The target was a C-type lectin domain-containing protein from Spiruromorpha, with this sequence: MINFKKFSVNGHFNFVDASEICATLPTKYTNYGRKYGQLAQADNIFEWLFLTAMALENDYDEFFMGIRFRKSVGFERTDNLRLRLAPWDIGEPNLKNGNCVVLKIGRNGPAWYIDDCMKRKPIVCRLTNGENLFQIRII

The starting design was a 72-residue minibinder: RKYLEKLKRLWKEFLDDLEEIEENEPEEKIEEKVSEKTDEFLDDVAEVLKEMIKEIGSNFAKQMLKLIEEER

Structure prediction before any mutation:
């Protein structure tokens, strides 16, 4: 059973600040150590559809995924899990533009592109618990 | 944008259908009914994704269709 919840954080934040905000959100599922949340991830079709639906519902054009490029390792998820999908837009990944992965909701469907990690964007967080439930919060 | 609205509608309808099953079906039948609804939902989504591939060549749709095959 997938459990989805919403919360709101006002403002726009760069990748590092957004990651910290998601990591420090309160949750009733606190047994996962310090890191109770992260920037957005989607691991299956249901989570991808949820992100798409919520982005449309809240008029988000784009937001950081919890993924960035590091020269020594390549693309790295903030939760250290293996990257399963990379729906790159045409011409992506273009690392001249930055090191951070952004999900853009476009007329042709969601797509990933590379942008500067210092740009400020709305926050989408994903909460994880020890059961088969994932919570994604959209601001 | 029309394909994304179709997917959003299917998702919301799916969630509503699951909630209705959990509220209205006997406990011993819930798993069966959820499984049937999930298969119907994934078939509907796959059809939209195939249209997205055919009409606009969506790389997103190609990868989502692959995920559906992995879930089943």

The site centred on a helical stretch of the target, where I45, F46, W48, L49, F50, A53 and L56 made a hydrophobic surface ending at E57. Target loops around P87 and P110 lay alongside, and all three binder helices made contact. Every structure and binding change here was computed, and none was measured. Each mutant was built on the best design so far, which I'll call the template.

We began with L to V at position 4, L to I at position 42 and V to T at position 45. Binder L4 had touched target L56, G109 and P110, while L42 met target F46 and V45 met target L49. Placed in the template, these substitutions shifted predicted binding unfavorably. No reliable pose emerged, so there were no contacts to explain the loss.

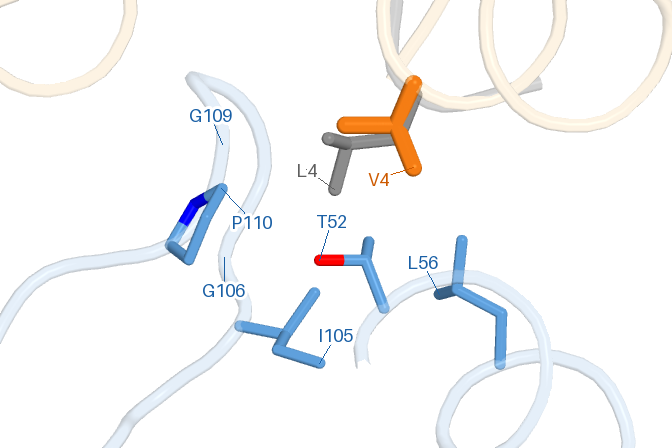
L to V at position 4 near target L56, G109 and P110, with the old side chain gray, the new one orange and target residues blue. Throughout, dashed lines are the polar contacts of just the one model drawn; a bond that most other predictions lack is treated as absent in the text.

Next came Q to I at position 63, where glutamine lay against target L85 and P87 and hydrogen-bonded to the backbone of A86. Predicted affinity roughly matched the template's, and the substitution was left out. Isoleucine kept the packing without the hydrogen bond, and binder R1 lost its bond to target R107. Added hydrophobicity may have offset those losses.

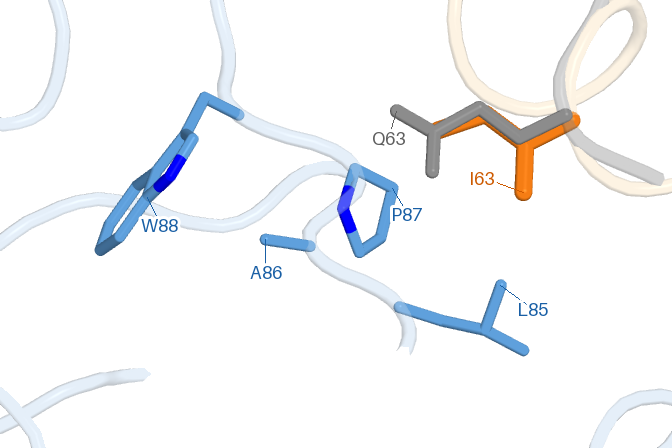
Q to I at position 63, beside target L85, A86 and P87.

R to M at position 1 replaced an arginine that touched target L56 and shared a backbone hydrogen bond with target R107. In the modelled complex, this was an affinity-enhancing change, and the mutant became the template. Methionine kept only the hydrogen bond. Perhaps removing a positive charge near the target's arginine helped.

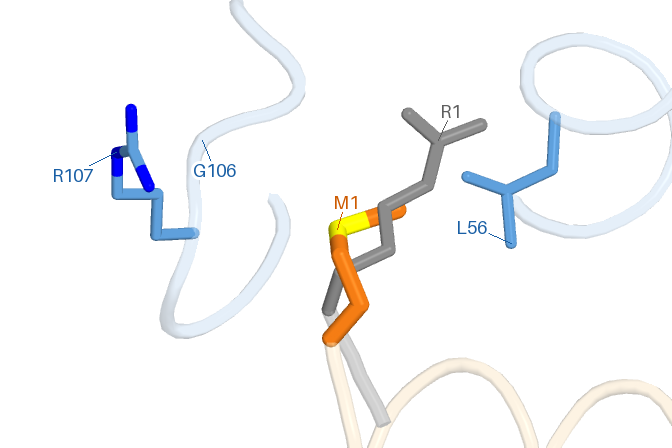
R to M at position 1, with target L56 and R107.

Then came F to M at position 60, whose ring rested on target W48 and P110. Versus the template, this mutant was predicted to bind worse. Methionine reached the same partners, though binder Q63 slipped off target L85. A flexible chain probably filled this space less well than a flat ring.

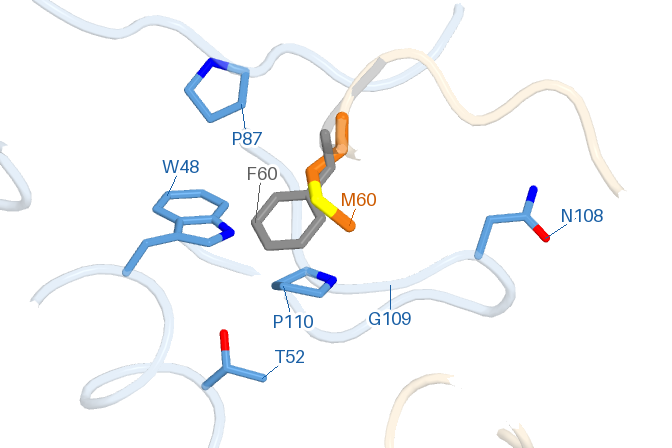
F to M at position 60, among target W48, P87 and P110.

M to W at position 1 altered the residue whose backbone bonded to target R107. The model reported impaired binding. Tryptophan leaned on target L56, and binder L67 reached target W48, but the backbone bond disappeared, suggesting that the bulky ring had pulled the chain's end out of place.

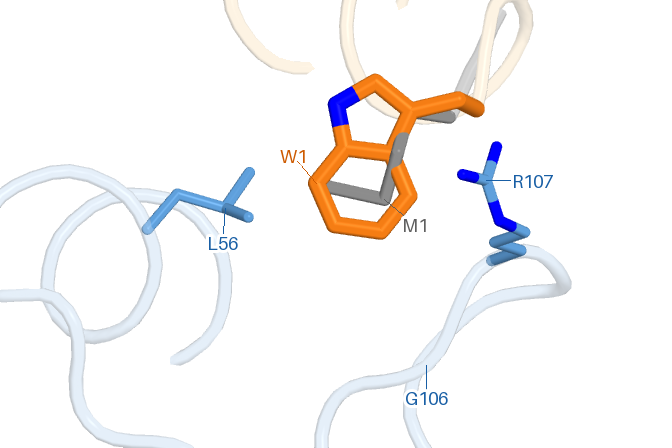
M to W at position 1, near target L56 and R107.

E to R at position 71 reversed a charge that only grazed target N44 and F46. Compared with the template, it produced about equivalent computed binding and was not kept. Arginine settled against target F46, apparently to little benefit.

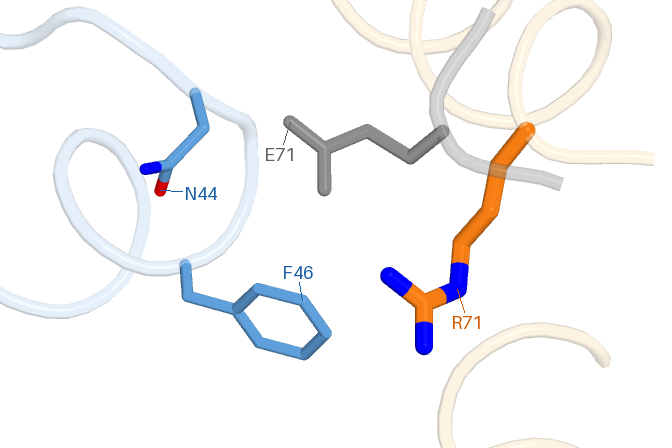
E to R at position 71, beside target N44 and F46.

The next mutant combined F to L at position 41, L to Y at position 42 and M to Q at position 64. Binder F41 had covered target F46 and L49, L42 had touched target F46, and M64 had met target I45 and W48. In the template, the trio shifted predicted binding very unfavorably, and the binder could not be placed with confidence. Disrupted hydrophobic packing was a plausible cause, though no single substitution could be blamed.

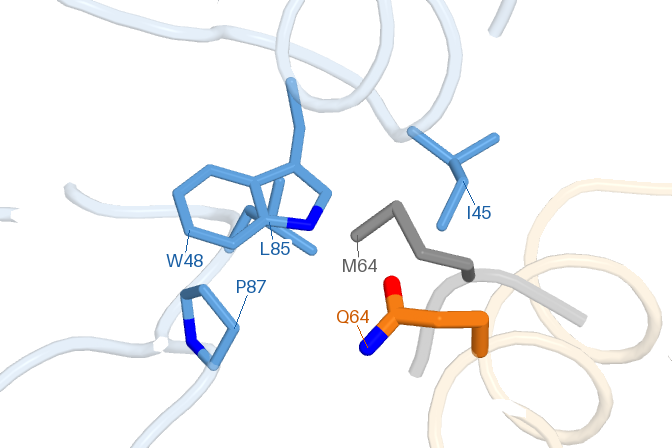
M to Q at position 64, with target I45 and W48.

Another carried F to M at position 14, E to S at position 70 and E to W at position 71. Binder F14 had touched target F46, E70 had formed a salt bridge with target R84, and E71 had brushed target N44 and F46. Predicted affinity fell sharply relative to the template. Without a dependable pose, the cause stayed unresolved.

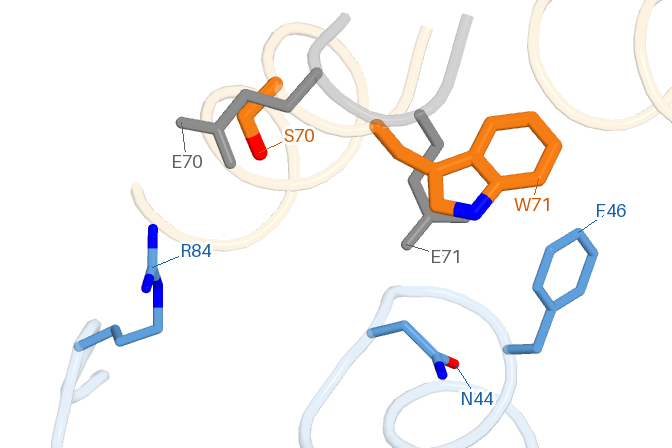
E to W at position 71 and E to S at position 70, near target N44, F46 and R84.

Then we had E to W at position 5, W to V at position 11 and Q to I at position 63. Binder E5 had no steady partner, W11 spanned target F4, F46, L49, F50 and A53, and Q63 held target L85, A86 and P87. For the modelled complex, the combination was affinity-enhancing, and all three substitutions entered the template.

The new W5 skimmed target L56, V11 retained target L49, F50 and A53, and I63 touched target P87. Binder F14 and L15 both reached target F50, while the K12 and E70 salt bridges and L67's contact with target N44 were lost. The smaller valine may have let its helix settle differently, but its contribution was never isolated.

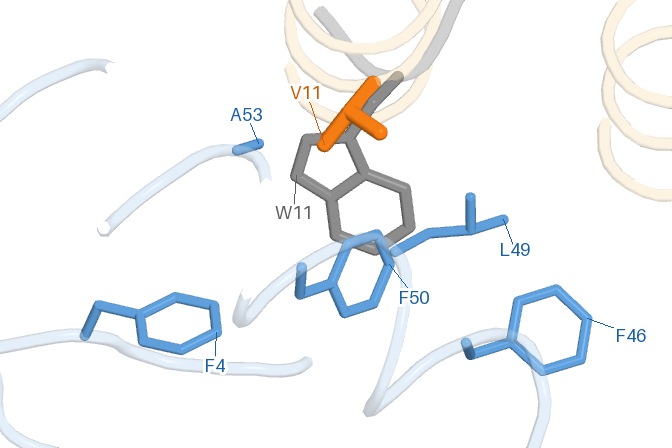
W to V at position 11, facing target F4, F46, L49, F50 and A53.

F to W at position 60 enlarged a ring that by now touched only target P110. Versus the template, it was predicted to bind far better, and it was carried forward. Tryptophan bridged target W48, P87 and P110. Binder L42 also gained target I45 and L67 regained target N44, while F14 left target F50. The broad indole likely suited the space between the target's helix and loops, since aromatic faces pack well against prolines.

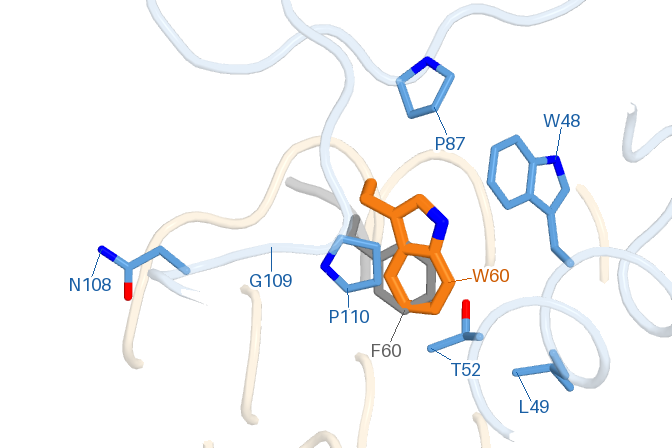
F to W at position 60, among target W48, P87 and P110.

K to E at position 66 changed a lysine in glancing contact with target L85. The model reported essentially unaltered binding, so the template stood. Glutamate found no lasting partner, suggesting that this position was too peripheral for its charge to matter.

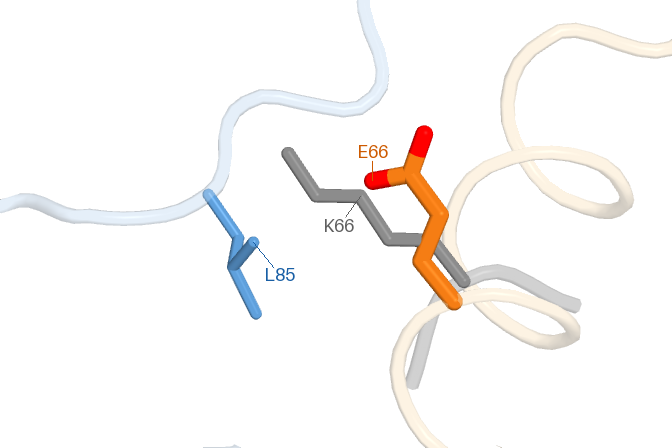
K to E at position 66, near target L85.

W to Y at position 60 exchanged the indole lying on target W48, P87 and P110 for a phenol. Compared with the template, this produced looser predicted binding. Tyrosine kept the prolines and touched target T52 but lost W48, as though a single ring could not span the whole space.

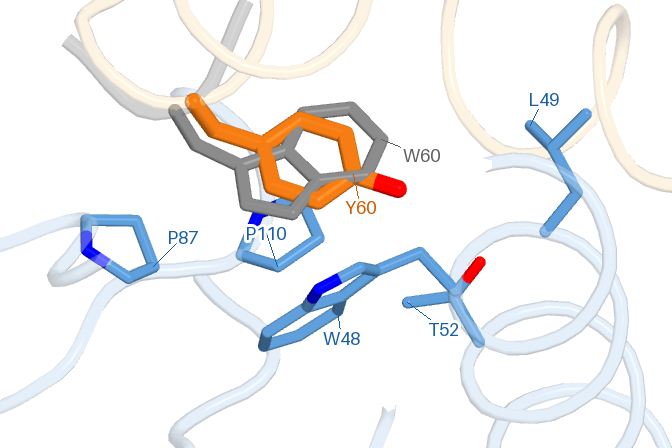
W to Y at position 60, with target W48, T52, P87 and P110.

L to A at position 42 shortened a side chain resting on target I45 and F46. Placed in the template, it shifted computed binding strongly for the worse. Alanine made no steady contact. Binder L7 gained target L49, but binder L4, V11 and T38 lost target L56, A53 and F46, respectively. Leucine's bulk thus seemed to support packing well beyond its own position.

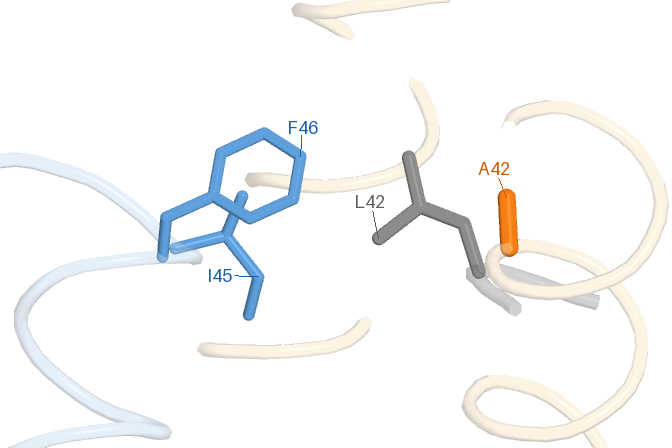
L to A at position 42, beside target I45 and F46.

F to Y at position 41 added a hydroxyl to the ring covering target F46 and L49. Expected affinity was about level with the template's, and phenylalanine stayed. Tyrosine held the same partners, and binder K12 recovered its salt bridge with target E57. Preserving the ring was presumably what counted.

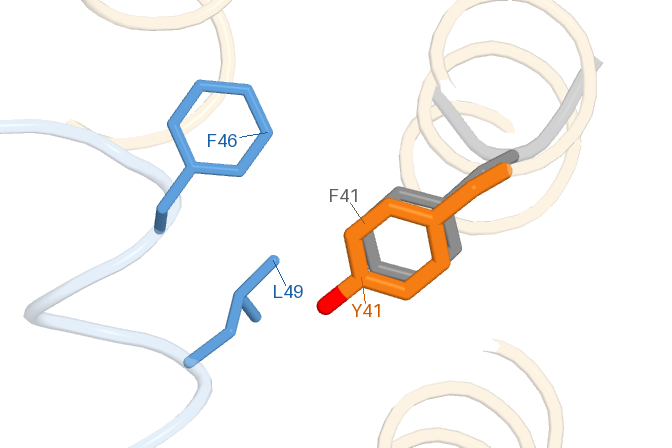
F to Y at position 41, against target F46 and L49.

W to L at position 60 put a branched side chain where tryptophan had met target W48, P87 and P110. In the modelled complex, this was a severely affinity-reducing change. No trustworthy pose remained, but the result fitted a preference for a large aromatic surface here.

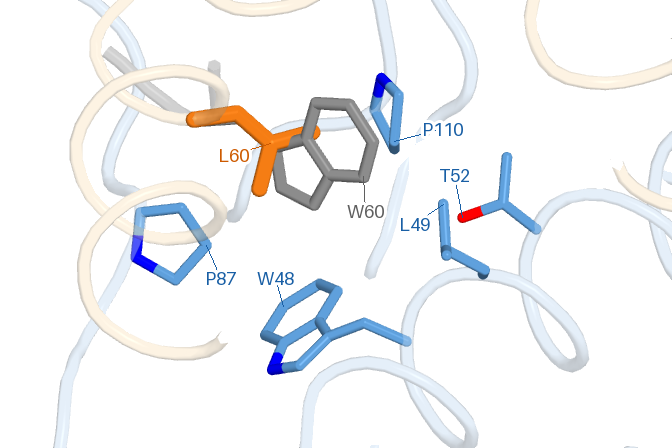
W to L at position 60, among target W48, P87 and P110.

Next were F to Q at position 41, N to H at position 59 and E to M at position 71. Binder F41 had lain on target F46 and L49, N59 had bonded to the backbone of target W88, and E71 by now rested on target I45 and F46. Versus the template, this mutant was predicted to bind far worse. H59 kept the bond and M71 kept target F46, but Q41 had no stable contact, and binder L42 lost target I45. Losing the ring was the likeliest cause, though it was not tested alone.

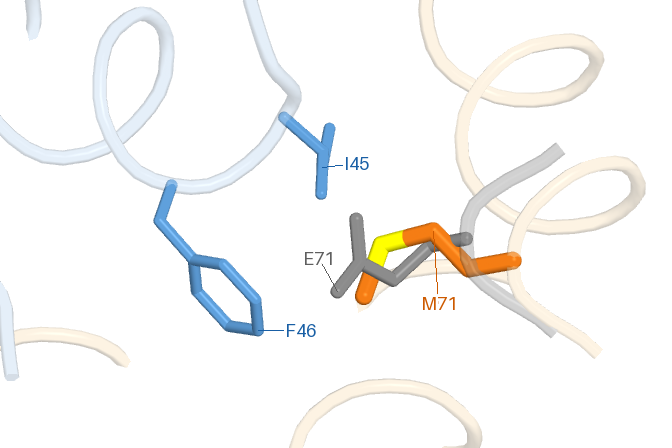
E to M at position 71, beside target I45 and F46.

L to V at position 7 came with F to H at position 41 and L to I at position 42. Binder L7 had just brushed target L49, F41 had covered target F46 and L49, and L42 had met target I45 and F46. The model reported greatly impaired binding and offered no convincing pose. A more polar ring and altered branching might both have fitted poorly, but the effects could not be separated.

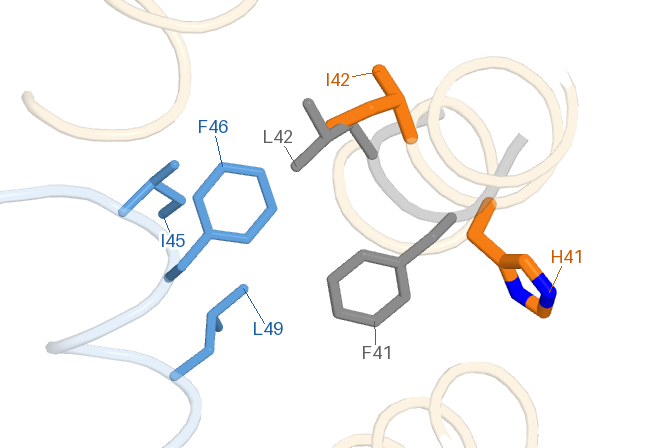
F to H at position 41 and L to I at position 42, laid onto the template's pose beside target I45, F46 and L49.

The best design therefore carried R to M at position 1, E to W at position 5, W to V at position 11, F to W at position 60 and Q to I at position 63. Its interface was confidently modelled, and it was predicted to bind far better than the starting design.

Its sequence was: MKYLWKLKRLVKEFLDDLEEIEENEPEEKIEEKVSEKTDEFLDDVAEVLKEMIKEIGSNWAKIMLKLIEEER

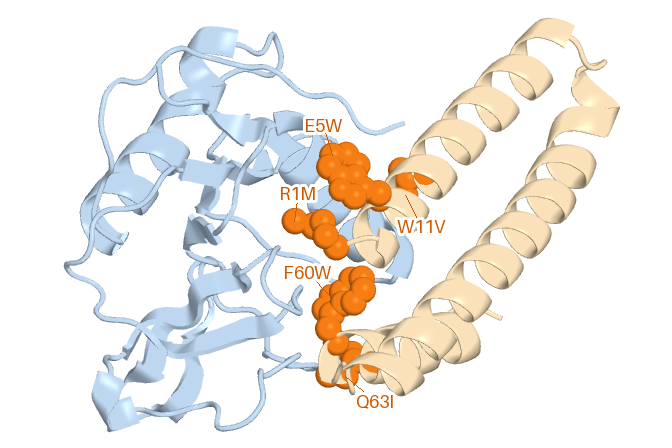
The whole final complex, with the target pale blue, the binder pale orange and side chains that differ from the start as orange spheres.

So what did this target want? The predictions favored tryptophan at binder position 60, spanning target W48, P87 and P110. Over target I45, F46 and L49, they favored phenylalanine or tyrosine at position 41 with leucine at 42. Binder L4, F14, V45, M64, L67 and I68 extended that hydrophobic face, with K8 pairing with target E57 and N59 bonding to the backbone of target W88, although none was tested alone. Methionine was preferred at position 1, while W5, V11 and I63 were favored only as a group.

Charge reversals at positions 66 and 71 made little computed difference. The changes to avoid, by these predictions, were a smaller side chain at 60, alanine at 42, tryptophan at 1 and, less certainly, glutamine or histidine at 41.